# Nanobody edits against an asterid glycosyltransferase

The binder covered a surface of strands and neighbouring helices, where hydrophobic side chains lay among charged ones. The target was an asterid glycosyltransferase, possibly just one domain of it. All structures and outcomes here were predicted by a model, and none was measured.

Target sequence: MTISRQGKKQKVLMFPWLGHGHISPFLELAKKLNNTNLFDIYLCSTPANVSSIKKPLANDGSLAVRFIELHLRELPDLPPHLHTTNGLPLHLMPTLKKAFDKASPKFSRILEELQPDLLIYDLIQH

Starting nanobody: QVQLQESGGGLVQAGGSLRLSCAASGRTIRNLDMGWFRQAPGKEREFVAAIRWDGRPPYDADSVKGRFAISRDNAKNTVYLQMNSLKPEDTAVYYCAATWLWTLDFTEEKFDYWGQGTQVTVSS

The predicted pose of the binder on its target:
């Protein structure tokens, strides 16, 4: 397999569930894929998760992952900073999953515009 | 961190051309999406153009389509805005910006790093 300097790398879209325990393994995989120089890596999560992930990575200067924000519907009991499982009160977990499921049209639009060659996602997402 | 410095602004007659440059330092822009915004007196900052890191066709605001062209030179760590057929309504401070985000909506809150701006004045 030969990839020229002018050629396009394969696009990998990662779409983990909205918690650290799910996102961290995807970031480890992204590091391995990035080291091959064959892939452009995109990771999609909520603004809350992207914000918490992006800051440490920017300080390291190391990982070439592009982030895509998936904006969930804002609900009275579930403001944007709670669009994550990290520290989420247990009784709000069903509400988060419902909001996540309702974001399918927004995710579909991301797929249409990005046109990834490979999508890697968690089983929980359906 | 990325520091962005714009240059190339100035006074130009309507119908004329200018080329803005945005020199980046502190980090390579190779992995960043880049954009230009502008703010006219008394108005909100508005999107002008963006270019993705991976060579996809650039994005232009409707008000500048066909007249402005964004480009990038990763080897020089620099982004450009070629502005042709300038109009008085193009008068503004122009800002270079960079983001780690891939977005469909090029609003200012999506961008992580900003330059100081360069003044462009188009006289009639």
């Amino acid at each position: 397999m030969t990839i020229s300097r002018q050629g396009k790398k394969q696009k990998v879209l990662m779409f983990p569930w909205l918690g650290h325990g799910h996102i961290s393994p995807f970031l480890e995989l992204a590091k391995k894929l990035n080291n091959t120089n064959l892939f452009d890596i995109y990771l999609c999560s909520t603004p809350a998760n992207v914000s918490s992930i992006k800051k440490p990575l920017a300080n390291d200067g190391s990982l070439a992952v592009r982030f895509i924000e998936l904006h969930l519907r804002e609900l009275p009991d579930l403001p944007p900073h709670l669009h994550t499982t990290n520290g989420l009160p247990l009784h709000l977990m069903p509400t988060l999953k419902k909001a996540f499921d309702k974001a399918s049209p927004k995710f579909s639009r991301i797929l249409e515009e990005l046109q990834p060659d490979l999508l890697i996602y968690d089983l929980i997402q359906h | 961190q990325v520091q962005l410095q714009e240059s190339g602004g100035g006074l130009v007659q309507a119908g004329g051309s200018l080329r803005l440059s945005c020199a980046a330092s502190g980090r390579t822009i190779r992995n960043l999406d880049m954009g230009w915004f502008r703010q006219a007196p008394g108005k909100e900052r508005e999107f002008v153009a963006a270019i993705r890191w991976d060579g996809r066709p650039p994005y232009d605001a409707d008000s500048v389509k066909g007249r402005f062209a964004i480009s990038r030179d990763n080897a020089k760590n620099t982004v450009y805005l070629q502005m042709n057929s300038l109009k008085p309504e193009d008068t503004a401070v122009y800002y270079c910006a960079a983001t780690w985000l891939w977005t469909l909506d090029f609003t200012e809150e999506k961008f992580d790093y900003w330059g100081q701006g360069t003044q462009v004045t188009v006289s009639s």

At the outset, the binder's CDR3 loop placed L101 and W102 along the target strand carrying F67, I68 and E69, and L104 against the helix carrying R109 and E113. CDR2 lay beside target K11, D40 and R66. Each candidate edited the parent sequence, meaning the best binder so far.

1. K110H+D112F lowered predicted affinity relative to the parent sequence. In CDR3, K110 had formed a salt bridge with target E69 and a hydrogen bond to H71, while D112 had paired with target K54. The candidate could not be placed reliably, perhaps because both charge pairs were removed together.

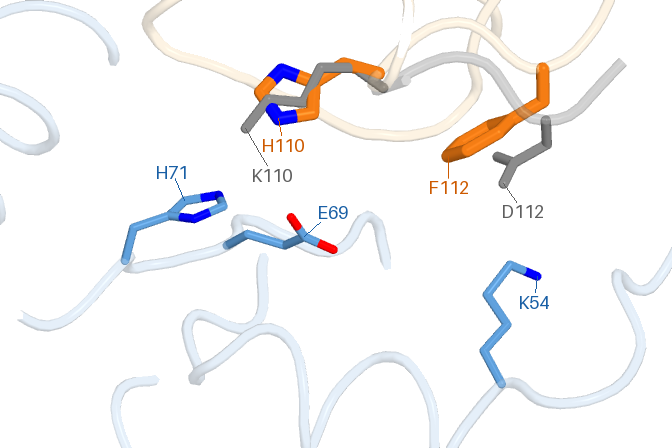
K110H+D112F, with old side chains in gray, new ones in orange, and target K54, E69 and H71 in blue. The close-ups each come from a single predicted structure, whose polar contacts are dashed; the description keeps to bonds found in a majority of the models.

2. The D112T candidate was expected to bind about as well as the parent sequence, which was retained. Threonine lost the salt bridge to target K54 and found no lasting partner, suggesting that this bridge was dispensable.

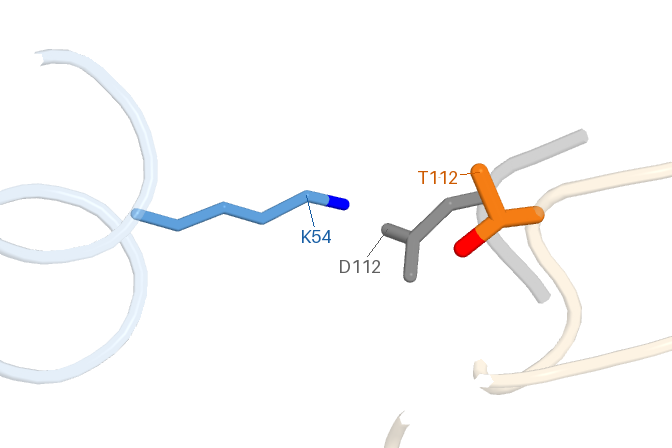
D112T beside target K54.

3. Modelled binding under L104T+D112R was impaired. T104 still lay against target R109 and E113 and added I110, R112 bridged to E69 instead of K54, and binder W100 gained packing with target V50 and F67. These contacts did not explain the decline.

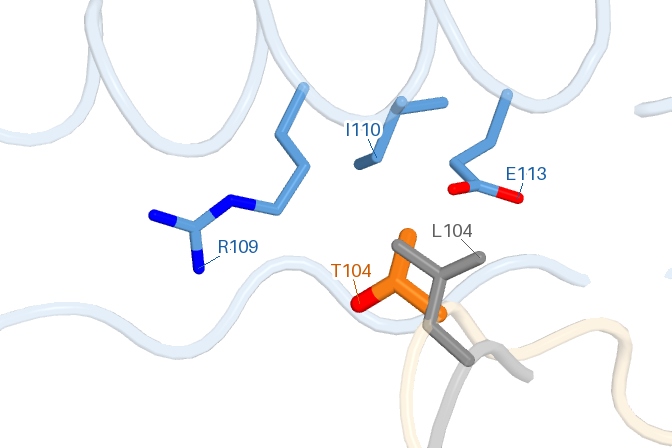
L104T with target R109, I110 and E113.

4. Against the parent sequence, the predicted binding of L101M+L104Y was judged far worse. L101 had rested on target F67 and E69, and L104 on R109 and E113. No dependable pose emerged, and the longer replacements may have fitted one or both sites poorly.

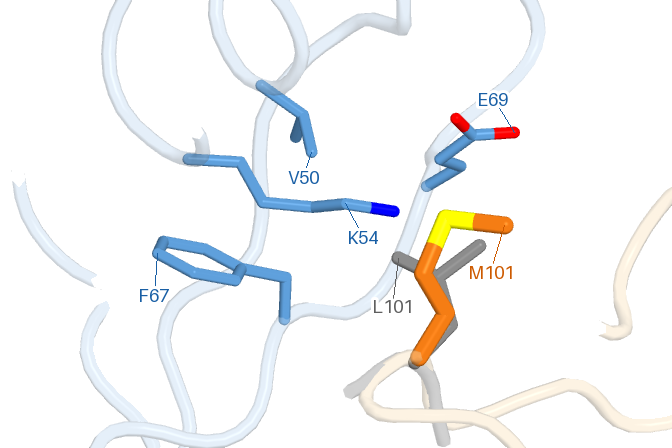
L101M with target V50, K54, F67 and E69.

5. With N31M, the binder was predicted to hold the target about as firmly, and the edit was not kept. This CDR1 position went from grazing target R66 to hydrogen bonding with it through the backbone, which requires no particular side chain. New hydrogen bonds from binder R56 and Y59 to target L114 and E113, respectively, brought no evident benefit.

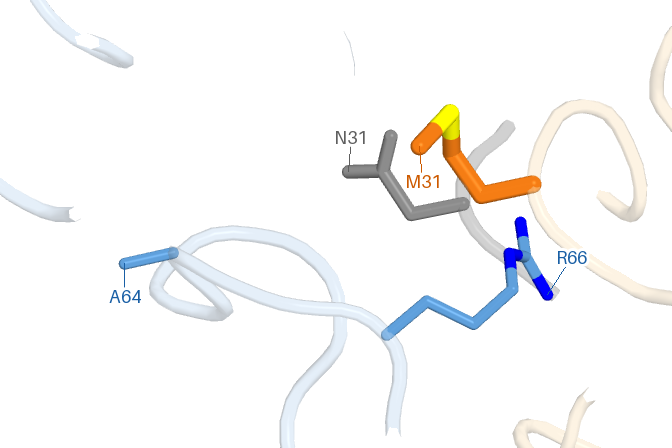
N31M near target A64 and R66.

6. The model estimated that D54S+R56A diminished binding. These CDR2 residues had each sat near a like charge, D54 by target D40 and R56 by target K11, but R56 had also hydrogen bonded to the target's E113 backbone. Losing that bond may have mattered, though the uncertain pose left the cause open.

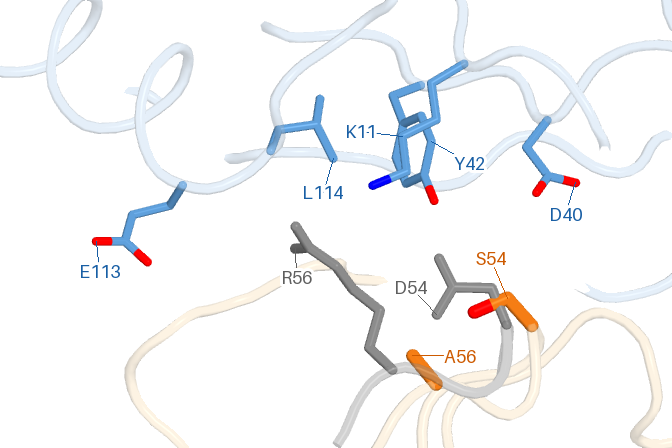
D54S+R56A with target K11, D40 and E113.

7. R27Y+D54M sharply decreased predicted affinity. R27 in CDR1 had only brushed target A58, and D54 had lain near the negative D40. Neither contact accounted for such a loss, and the candidate had no trustworthy pose to inspect.

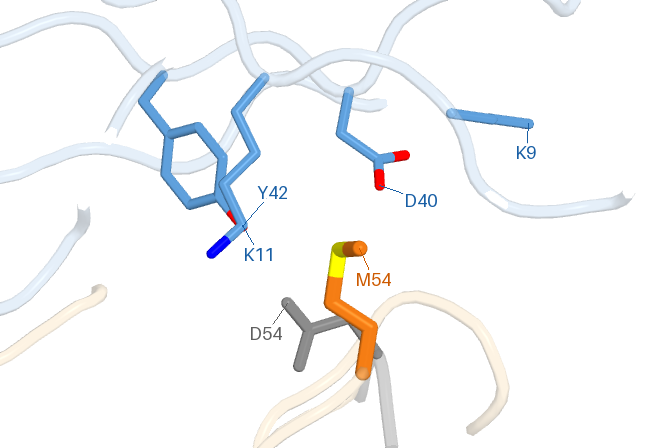
D54M among target K9, K11, D40 and Y42.

8. The W100G+T103G candidate was expected to bind far less tightly. W100 had leaned on target K54, whereas T103 had no consistent contact. The binder's placement became uncertain, possibly because glycines loosened the CDR3 segment that presented L101 and W102.

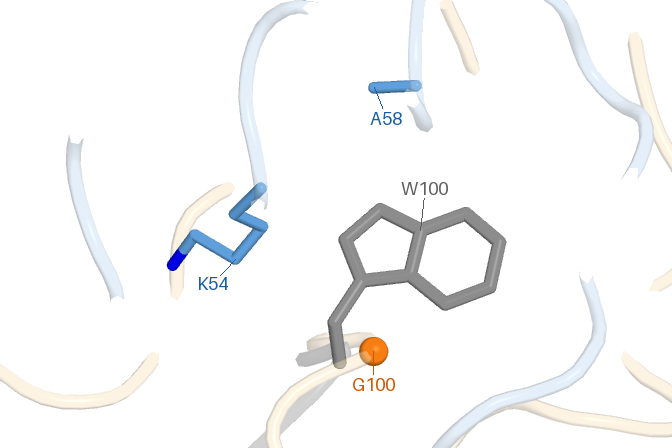
W100G laid onto the parent's pose, with target K54 and A58.

9. Computed binding under W102K+D112Q was severely impaired, leaving no reliable pose. W102 had nestled against target Y42, I68, E113 and L114 and shared a backbone hydrogen bond with F67. Since D112T had given up the bridge to target K54 harmlessly, the likelier cause was a charged lysine replacing tryptophan in a largely hydrophobic site.

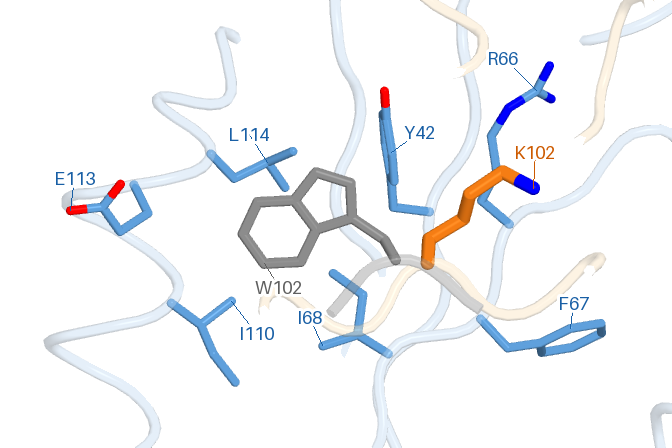
W102K laid onto the parent's pose, with target Y42, F67, I68 and L114.

10. For R27K+L104R, predicted binding was judged far worse, and the pose was unresolved. R27K kept the charge at a position that had scarcely reached target A58. L104R put a positive charge where leucine had packed against target R109 and E113, so repulsion from R109 was plausible, though not tested alone.

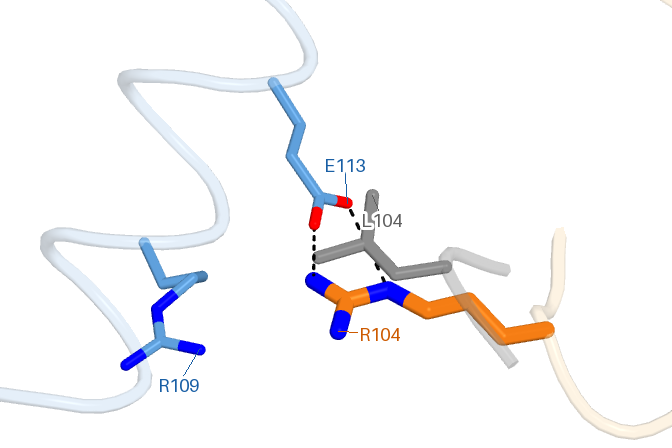
L104R beside target R109 and E113.

11. With D54H+L101Q, the modelled binder held the target far less firmly and had no settled placement. D54H removed a like charge near target D40, while L101Q put a polar amide where leucine had covered target F67 and E69. Lost hydrophobic packing may have contributed, but the effects could not be separated.

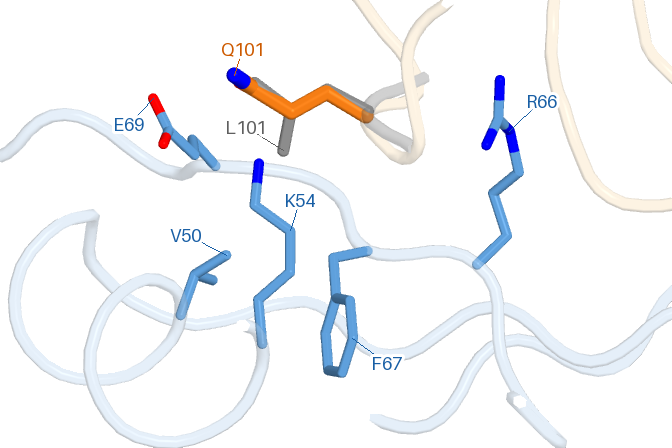
L101Q with target F67 and E69.

12. The model estimated that W100D boosted binding, and this became the parent sequence. Where tryptophan had only packed against target K54, aspartate formed a salt bridge with it and a backbone hydrogen bond to R66. A small acid apparently suited this positive patch. Elsewhere, target E113 gained a salt bridge from binder R52 and a hydrogen bond from binder Y59.

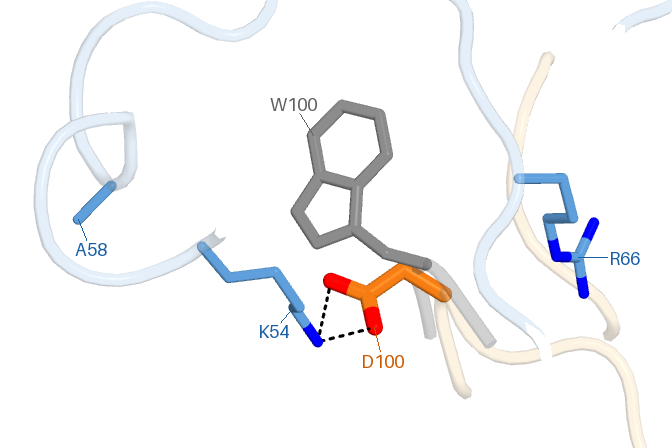
W100D with target K54, A58 and R66.

13. L101S reduced predicted affinity relative to the new parent sequence. Serine kept the backbone hydrogen bond to target R66 and added a bond to K54, but lost the packing on F67 and E69. The leucine's nonpolar bulk appeared to be worth more than the polar contact.

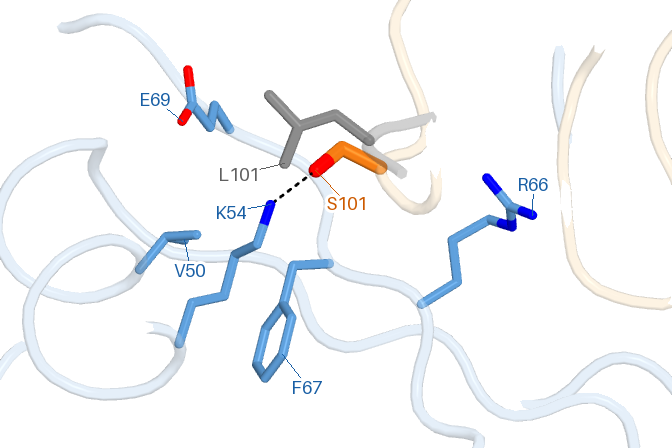
L101S with target K54, R66, F67 and E69.

14. The W102F+L104F candidate was expected to bind less tightly. F102 preserved most of the tryptophan's contacts, including the backbone bond with target F67, but no longer reached I110. F104 touched target I110 and E113 but lost R109. Hydrophobicity alone seemed insufficient, with shape probably mattering at one or both positions.

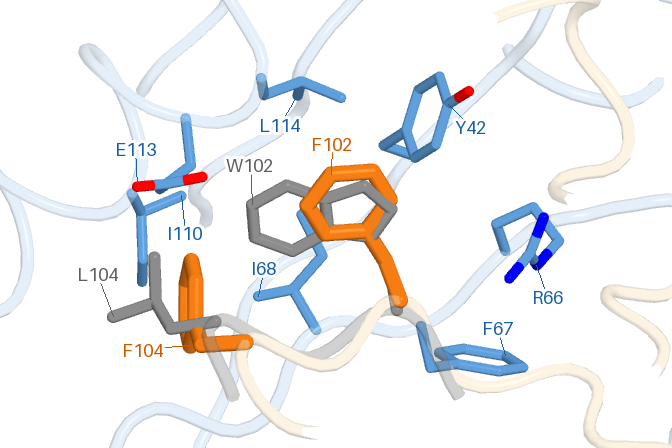
W102F+L104F with target Y42, F67, I110 and E113.

15. Predicted binding under D100P+W102S was greatly impaired, and no credible pose remained. Proline could not keep D100's salt bridge to target K54, and serine was too small to replace W102 across target Y42, I68, I110, E113 and L114. Either loss could have been responsible.

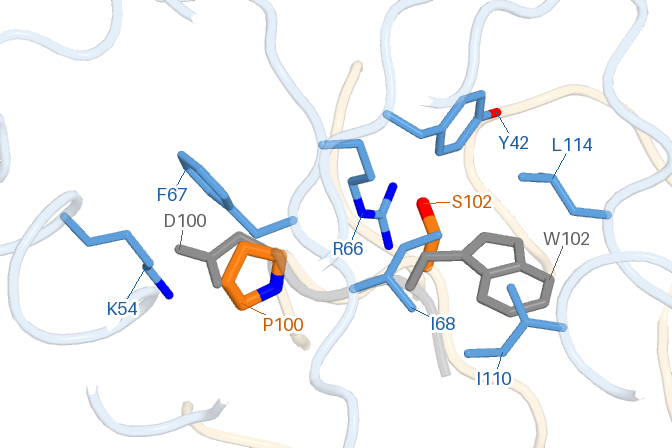
D100P+W102S laid onto the parent's pose, with target Y42, K54 and I68.

16. Compared with the parent sequence, N31Q+W53L was judged better in computed binding, and both edits were carried forward. Q31 only skimmed target R66, where N31 had by now made a backbone hydrogen bond. In CDR2, L53 kept the tryptophan's packing on target R66 but not on D40. These reduced contacts did not explain the gain.

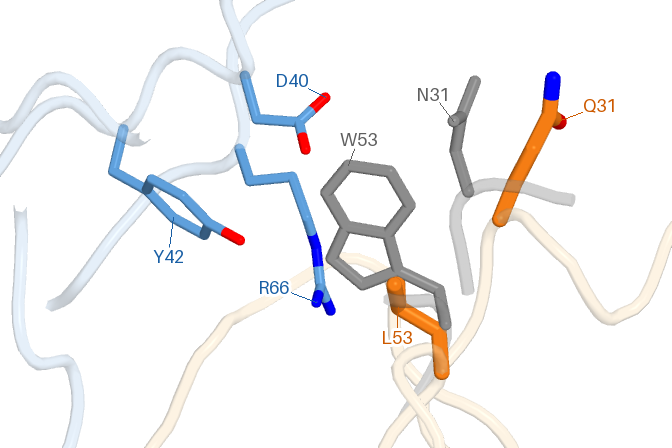
N31Q+W53L with target D40, Y42 and R66.

17. With R56L+D105Y, the binder was predicted to hold the target more firmly, and both edits were kept. L56 made no stable contact, giving up arginine's bonds to target E113 and L114 but also its closeness to the positive K11. In CDR3, Y105 replaced a salt bridge to target R109 with a hydrogen bond. Binder K110 regained target E69 and H71, while binder D54 lost a salt bridge to K11 and binder L104 lost I110. Relieved repulsion may have helped, but neither edit was isolated.

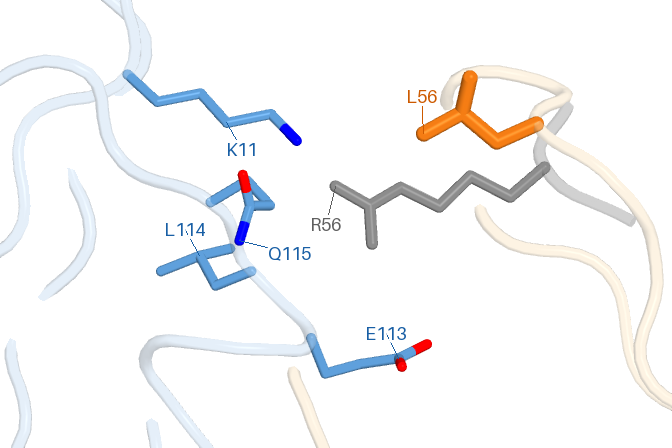
R56L with target K11, E113 and L114.

18. The model estimated that D33L+D54R greatly diminished binding. D33 in CDR1 had formed a salt bridge with target R66, and D54 had lightly touched target K11. Removing that bridge and placing arginine near a lysine may both have hurt, though no reliable pose was available to check.

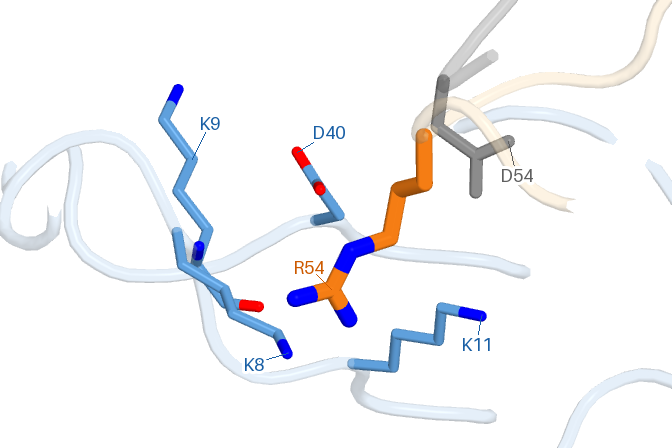
D54R laid onto the parent's pose, with target K8, K9, K11 and D40.

The best design was candidate 17, carrying N31Q+W53L+R56L+W100D+D105Y. Its predicted binding was far better than the starting nanobody's, and its interface was modelled with confidence.

Final sequence: QVQLQESGGGLVQAGGSLRLSCAASGRTIRQLDMGWFRQAPGKEREFVAAIRLDGLPPYDADSVKGRFAISRDNAKNTVYLQMNSLKPEDTAVYYCAATDLWTLYFTEEKFDYWGQGTQVTVSS

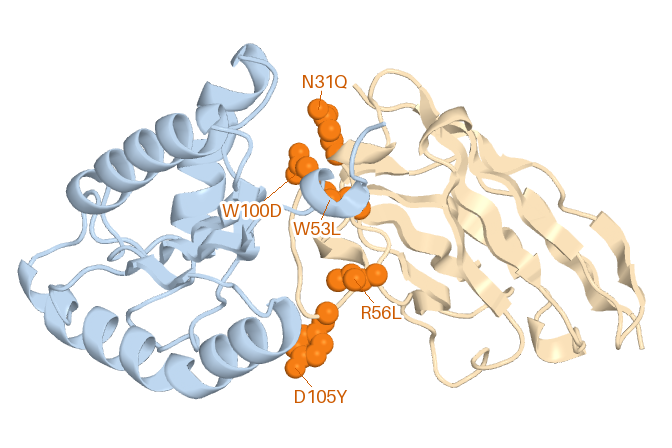
The final complex, with the target in pale blue, the binder in pale orange and side chains changed from the start as orange spheres.

The predictions favored a hydrophobic CDR3 centre. Binder W102 supplied a large aromatic surface against target Y42, I68, I110 and L114, with a backbone bond to F67. Leucines flanked it, L101 on target F67 and E69, and L104 on target R109 and E113.

Around that centre they favored complementary charges, with the clearest evidence for an acid at binder position 100 facing target K54. Binder D33, R52 and K110 paired with target R66, E113 and E69, respectively. The binder's Q31 with L53, and L56 with Y105, were supported only as pairs, while position 112 tolerated threonine.

The changes to avoid were a small polar residue at binder position 101 and, on the evidence of paired edits, replacing W102 or L104, putting glycines at 100 and 103, or removing the charge of D33 or K110. Every candidate that replaced binder D54 also fared worse, although none changed it alone.